Researcher: The target is a BolA-like protein from Blochmannia: MYADEIKKILSKNLSLQEIYVFVDQDHYKIIVVDQIFVDKSKLEQHKMVYAPITKYIVDNKIHSISIYSFNPQEWKICRKYYIK

The starting binder is an antibody Fv: VH: EVQLVESGGGLVQPGGSLRLSCAASGFTFSNFKMNWVRQAPGKGLEWVGEIGSKSKSYTTHYAESVKGRFTISRDDSKNSLYLQMNSLKTEDTAVYYCARFVSGGLWIGGELAKDSPWGQGTTVTVSS VL: DIVMTQTPLSLSVTPGQPASISCKSSQSLLDSLNIELLNWVLQKPGQSPQRLIYEAFRRDSGVPDRFSGSGSGTDFTLKISRVEAEDVGVYYCMQILRYATFGQGTKLEIK

Where do they meet?

Modeller: Numbering sequentially along each chain, the heavy-chain CDR-H3 loop pairs its backbone with a target strand at Ile65 and Ile67. The light-chain CDR-L1 covers the target around Phe22 and Lys29, while CDR-L2 reaches target Tyr68, Tyr81 and Tyr82. All structures and outcomes here are model predictions, so experiments might show something different.

Researcher: Consider heavy-chain Trp107Tyr with light-chain Leu30Glu. Does that raise, lower or preserve binding?

Modeller: It lowers predicted binding. Trp107, in CDR-H3, lies against target His46, Tyr50 and Ile67, while Leu30, in CDR-L1, only grazes target Lys84. The mutant cannot be placed reliably, so neither swap can be singled out. The starting design stays the parent, the best so far, on which the next mutant is built.

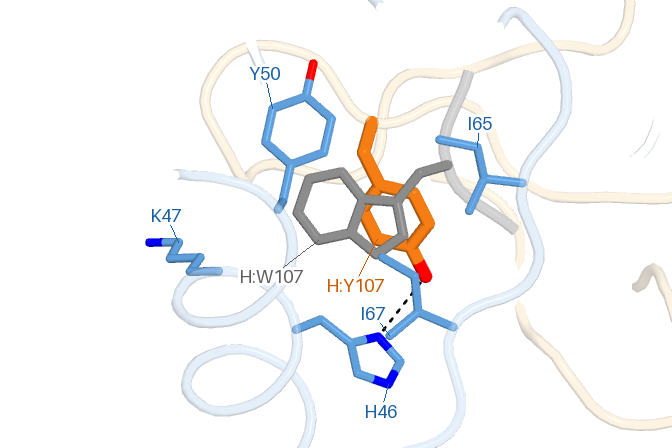
Heavy-chain Trp107Tyr, with the old side chain gray, the new one orange, and target residues including His46, Tyr50 and Ile67 blue. In every panel, a dashed line is a polar contact in that particular model; the description keeps to bonds found in a majority of the models.

Researcher: Suppose heavy-chain Ile108Pro and light-chain Glu55Leu go in. What happens to binding?

Modeller: Predicted binding decreases, and the parent stays. Ile108, in CDR-H3, touches target Ser64, and Glu55, in CDR-L2, hydrogen-bonds to target Tyr68. The mutant's pose is uncertain, but leucine cannot make that side-chain bond, and proline may distort the loop.

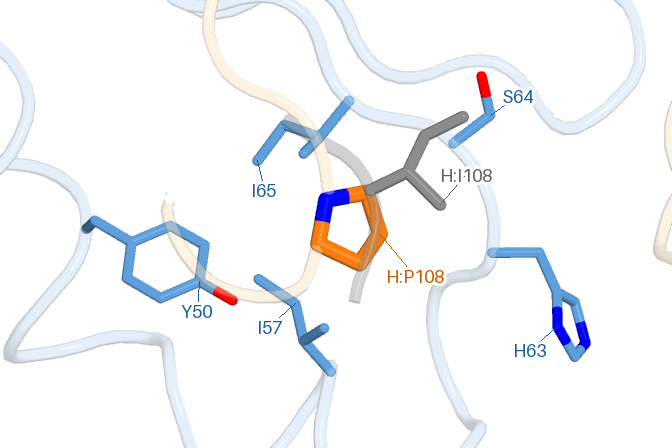
Heavy-chain Ile108Pro near target His63, Ser64 and Ile65.

Researcher: Do heavy-chain Ser55Arg and light-chain Arg58Met favour binding or disfavour it?

Modeller: They favour it in the prediction, and both enter the parent. Ser55, in CDR-H2, hardly reaches target His63. The longer, positive arginine rests against it, hydrogen-bonds to it and forms a salt bridge with target Asp26. Met58, in CDR-L2, gives up a hydrogen bond to target Tyr82, so the heavy-chain gain plausibly outweighs a light-chain loss, though neither swap is isolated.

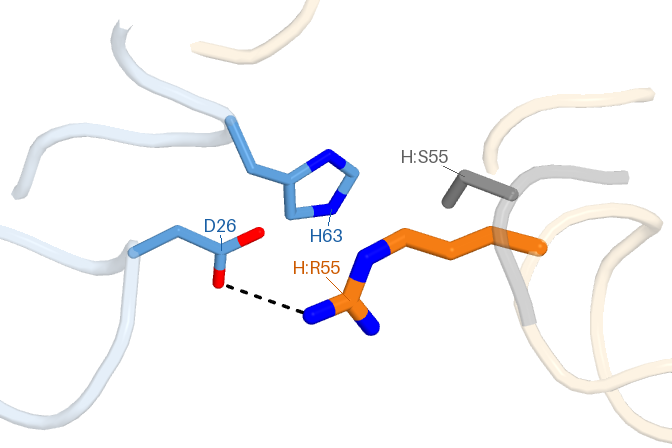
Heavy-chain Ser55Arg with target Asp26 and His63.

Researcher: Consider heavy-chain Arg55Ser and Trp107Tyr with light-chain Leu33Phe. Is binding raised, lowered or preserved?

Modeller: Lowered, by the prediction, so none is kept. Serine cannot maintain the salt bridge, and tyrosine is smaller than tryptophan. Leu33, in CDR-L1, nestles among target Phe22, Val23, Asp24, His27 and Lys29, where a ring might fit poorly. No dependable pose emerges to show which matters most.

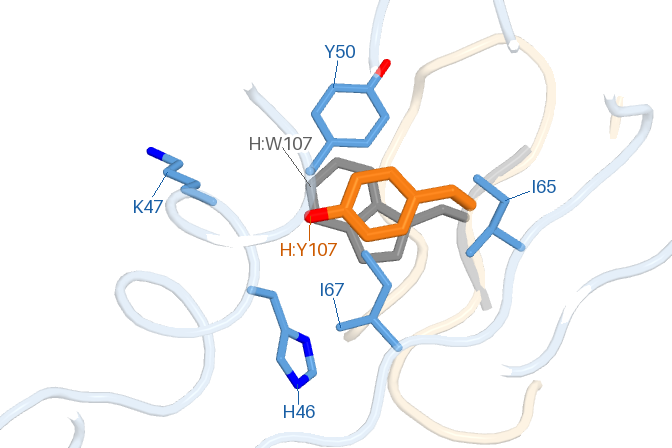
Heavy-chain Trp107Tyr beside target His46, Tyr50 and Ile67.

Researcher: What happens with heavy-chain Arg55Ala and Gly110Phe plus light-chain Leu33Ile?

Modeller: Computed binding decreases sharply, and the parent stands. Alanine removes the charge facing target Asp26. Gly110, in CDR-H3, hydrogen-bonds through its backbone to target Tyr50 and may have no room for a ring, while isoleucine branches closer to the backbone than Leu33 does. These are inferences, since the mutant's placement is unresolved.

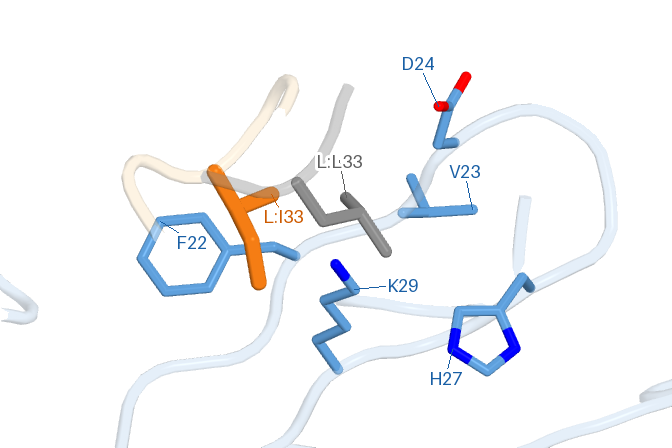
Light-chain Leu33Ile among target Phe22, Asp24, His27 and Lys29.

Researcher: Does heavy-chain Trp107Phe alone favour binding or disfavour it?

Modeller: It disfavours modelled binding, so tryptophan stays. Phenylalanine retains the backbone bond with target Ile65 and the packing against Tyr50 and Ile67, but no longer lies against His46. Losing that contact with nothing in return may be the cost.

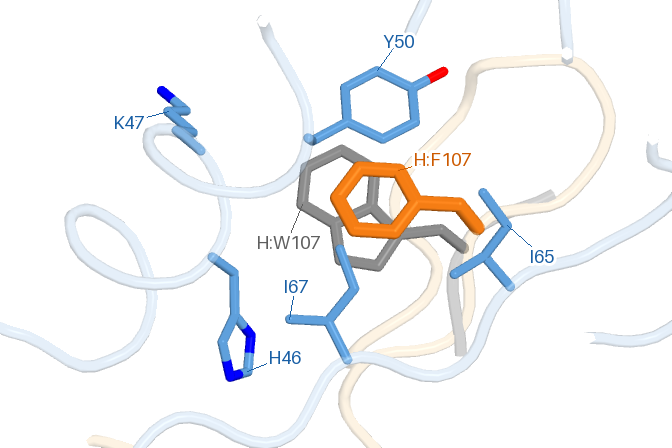
Heavy-chain Trp107Phe with target His46, Tyr50, Ile65 and Ile67.

Researcher: Consider heavy-chain Trp107Ile with light-chain Leu33Lys. Does binding rise, fall or hold?

Modeller: It is predicted to fall steeply, and the parent is unchanged. Isoleucine replaces the broad ring beside target His46, and lysine puts a charge where leucine meets target Phe22 and the positive Lys29. Repulsion is plausible, but without a trustworthy pose the two effects remain entangled.

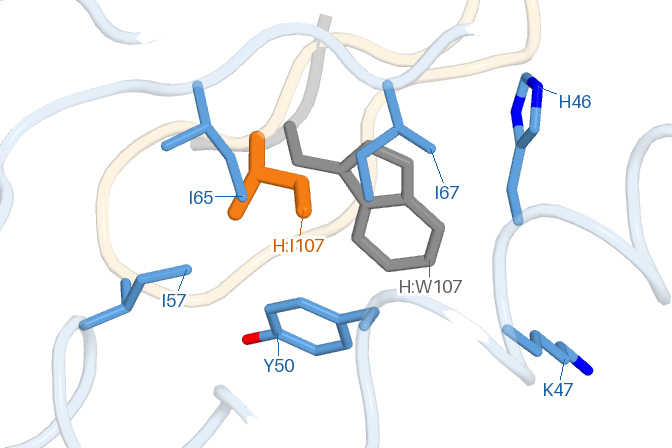
Heavy-chain Trp107Ile near target His46, Tyr50, Ile57 and Ile67.

Researcher: If light-chain Leu33Tyr goes in by itself, what happens?

Modeller: Predicted binding decreases greatly, so leucine stays. Besides its side-chain packing, Leu33 makes a backbone hydrogen bond to target Lys29. The mutant has no reliable placement, but this single swap shows the position is sensitive, perhaps because a rigid, bulky ring cannot fit there.

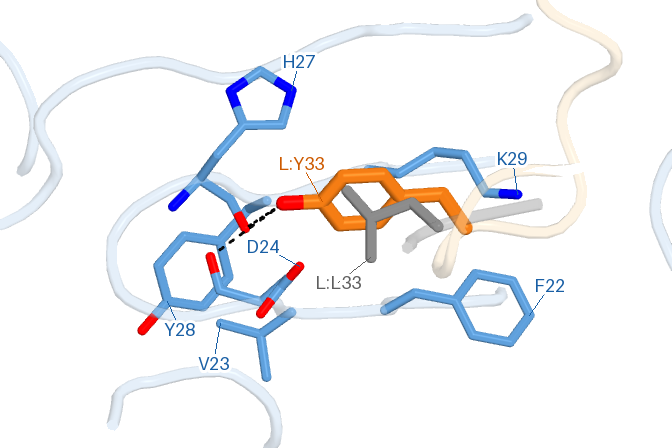
Light-chain Leu33Tyr among target Phe22, His27, Tyr28 and Lys29.

Researcher: Does light-chain Phe57Pro favour binding or disfavour it?

Modeller: Neither, it seems from the prediction, and the parent keeps phenylalanine. This CDR-L2 residue contacts target Tyr81 and Tyr82, whereas proline holds only Tyr81. Light-chain Ile35 and Met58 pick up packing against Tyr82, which may compensate.

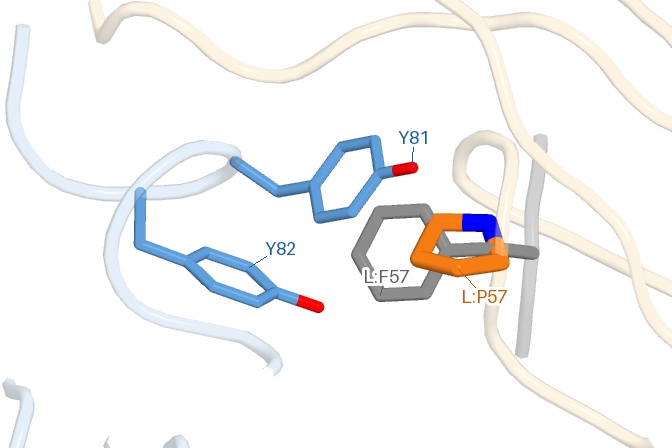
Light-chain Phe57Pro beside target Tyr81 and Tyr82.

Researcher: Consider light-chain Ala56Val. Does it raise, lower or preserve binding?

Modeller: It raises computed binding and joins the parent. Neither residue at this CDR-L2 position touches the target consistently, so the contacts don't explain the gain. Valine might steady the loop.

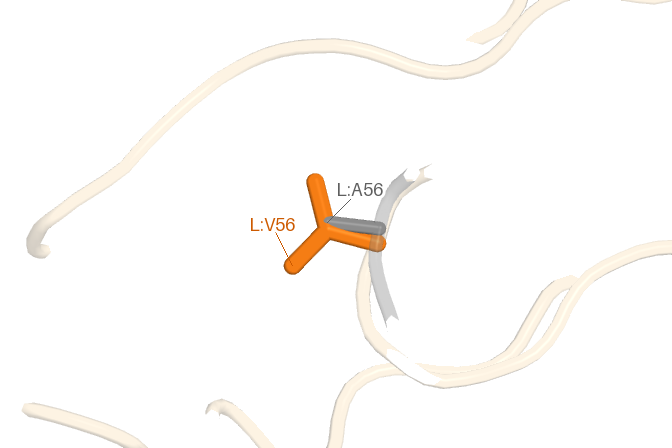
Light-chain Ala56Val, with no target residue close enough to be drawn.

Researcher: Suppose heavy-chain Arg55Thr and light-chain Ser32Asn are introduced. What happens?

Modeller: Binding is expected to decrease, and neither is kept. Threonine contacts target His63 but loses the salt bridge to Asp26, although heavy-chain Lys56 forms one instead. In CDR-L1, Asn32 hydrogen-bonds to target Asp24 as serine does, while neighbouring Leu33 loses its packing against target His27. Either change could contribute.

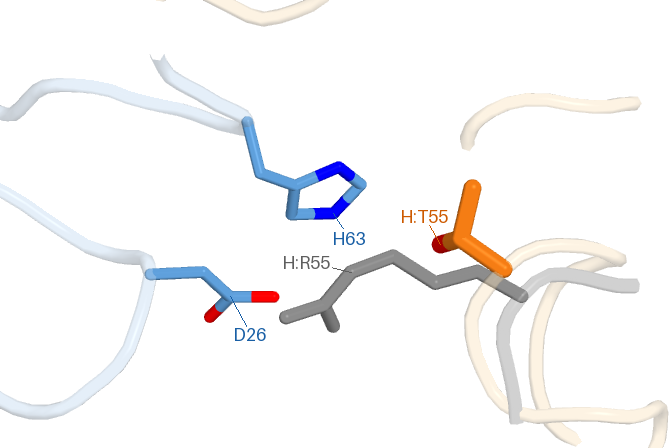
Heavy-chain Arg55Thr with target Asp26 and His63.

Researcher: Does heavy-chain Leu106Tyr, with light-chain Leu33Met and Phe57Leu, favour binding or disfavour it?

Modeller: The set disfavours predicted binding, so the parent stays. Leu106, in CDR-H3, only brushes the target, whereas tyrosine meets target His27 and hydrogen-bonds to Ser64. Met33 retains leucine's contacts and adds packing against target Lys29. Leu57 loses target Tyr82, which light-chain Ile35 picks up. With so much retained or gained, the contacts offer no clear explanation.

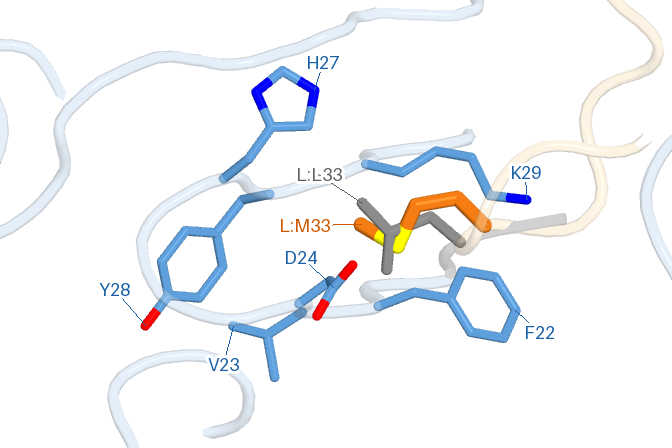
Light-chain Leu33Met among target Phe22, Asp24, His27 and Lys29.

Researcher: Consider heavy-chain Gly105Pro, Ile108Val and Gly109Ser. Do they raise, lower or preserve binding?

Modeller: They lower modelled binding and are dropped. All sit in CDR-H3. Gly105 skims the target strand from Ile65 to Ile67, while proline leans on target His46 instead. The shorter Val108 has only a faint hold on target Ser64, although heavy-chain Leu106 now packs there, and Ser109 gains a backbone bond with target His63. Replacing two flexible glycines may strain the loop more than the new contacts repay.

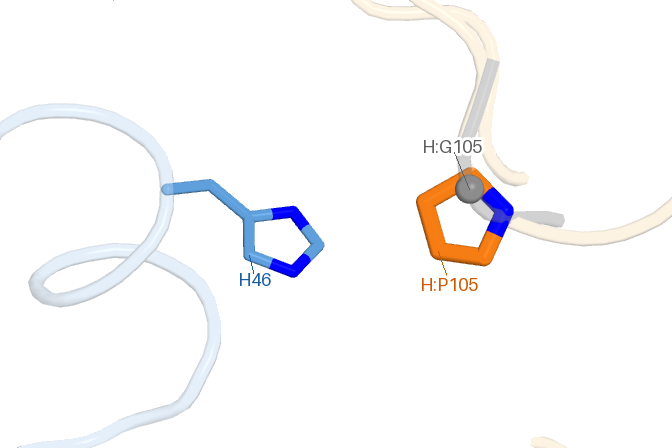
Heavy-chain Gly105Pro beside target His46.

Researcher: What happens to binding with heavy-chain Trp107Ile and Lys114Asp?

Modeller: It is predicted to increase, and this mutant becomes the parent. Ile107 trades target His46 for Ile57, keeping Tyr50, Ile65, Ile67 and the backbone pairing. Further along CDR-H3, Lys114 has no lasting contact, but aspartate hydrogen-bonds to target His46 and touches Leu43. Heavy-chain Leu112 also settles against target His46 and Lys47. The swaps may be complementary, with isoleucine fitting the hydrophobic patch while other loop residues take over His46.

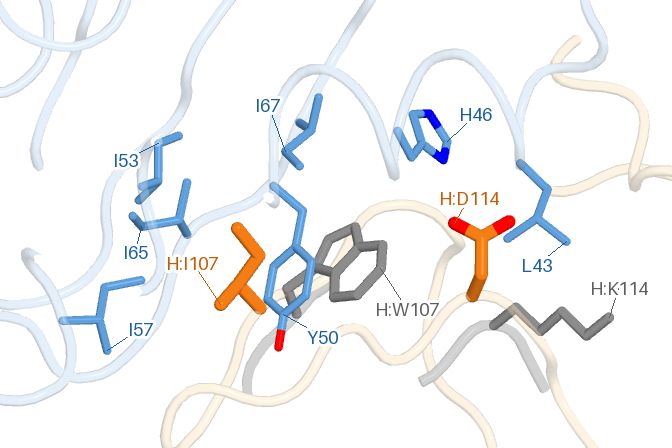
Heavy-chain Trp107Ile and Lys114Asp with target Leu43, His46, Tyr50, Ile57 and Ile67.

Researcher: Does heavy-chain Ile107Tyr favour binding or disfavour it?

Modeller: It disfavours computed binding, so isoleucine stays. Tyrosine keeps the backbone bond and reaches target His46, but gives up packing against target Ile57 and Ile65. Heavy-chain Leu112 loses target His46 and Lys47, and heavy-chain Ile108 loses target His63. The ring seems to unsettle the surrounding loop.

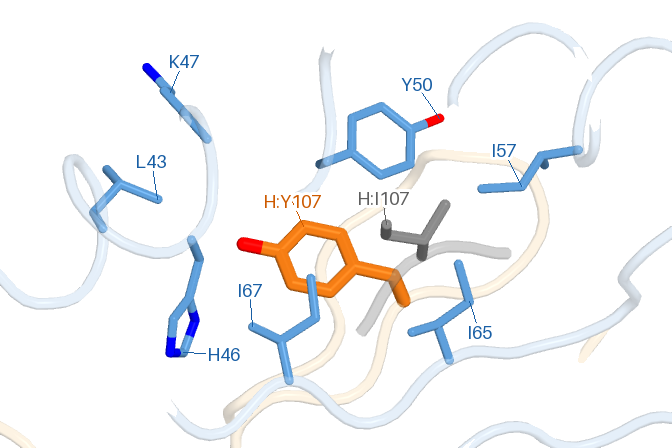
Heavy-chain Ile107Tyr near target His46, Tyr50, Ile57 and Ile65.

Researcher: Consider light-chain Asp31Asn, Glu36Thr and Phe57Pro. Is binding raised, lowered or preserved?

Modeller: Raised, in the prediction, and all are carried forward. The CDR-L1 swaps remove negative charges at positions with no persistent target contact before or after. In this parent Phe57 rests on target Tyr82, whereas proline meets Cys78 and Tyr81. Light-chain Glu55 gains a hydrogen bond to target Tyr82, and light-chain Val56 and Met58 reach target Tyr81 and Phe70, respectively. CDR-L2 appears better seated, but proline alone makes little difference in an earlier parent, so the credit belongs to the combination.

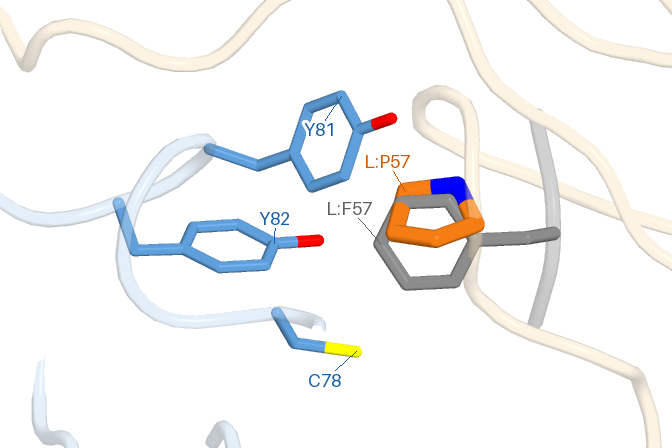
Light-chain Phe57Pro with target Cys78, Tyr81 and Tyr82.

Researcher: Which design is best overall?

Modeller: That last mutant, which has a confident modelled interface and is predicted to bind far better than the start. It carries heavy-chain Ser55Arg, Trp107Ile and Lys114Asp, and light-chain Asp31Asn, Glu36Thr, Ala56Val, Phe57Pro and Arg58Met.

Its sequence is: VH: EVQLVESGGGLVQPGGSLRLSCAASGFTFSNFKMNWVRQAPGKGLEWVGEIGSKRKSYTTHYAESVKGRFTISRDDSKNSLYLQMNSLKTEDTAVYYCARFVSGGLIIGGELADDSPWGQGTTVTVSS VL: DIVMTQTPLSLSVTPGQPASISCKSSQSLLNSLNITLLNWVLQKPGQSPQRLIYEVPMRDSGVPDRFSGSGSGTDFTLKISRVEAEDVGVYYCMQILRYATFGQGTKLEIK

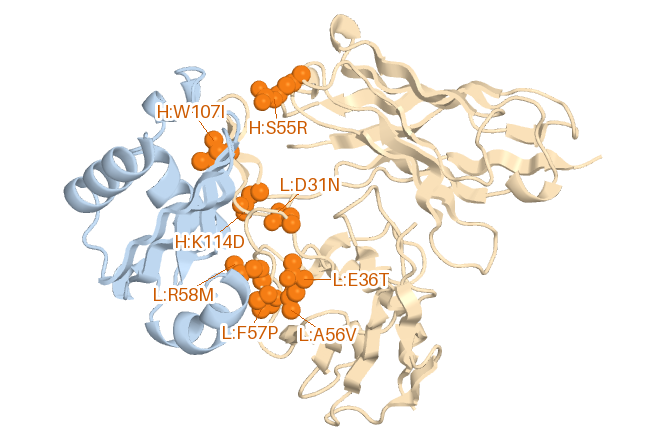
The whole final complex, with the target pale blue, the binder pale orange and side chains that differ from the start as orange spheres.

Researcher: What does this target want from a binder?

Modeller: The predictions favour a CDR-H3 whose backbone pairs with target Ile65 and Ile67. Heavy-chain 107 suits a hydrophobic side chain, best as isoleucine together with heavy-chain Asp114 bonding to target His46. At heavy-chain 55, they favour a long, positive arginine spanning target Asp26 and His63.

On the light chain, they favour Leu33 against the target's Phe22 to Lys29 stretch, Glu55 as a hydrogen-bond partner for target Tyr68 and Tyr82, and nonpolar Val56, Pro57 and Met58 around target Phe70, Cys78 and Tyr81.

They disfavour tyrosine at light-chain 33, and phenylalanine or tyrosine at heavy-chain 107. Other replacements of light-chain Leu33, shortening heavy-chain Arg55, and putting prolines into CDR-H3 or replacing its glycines also look risky, though that evidence comes only from combined swaps.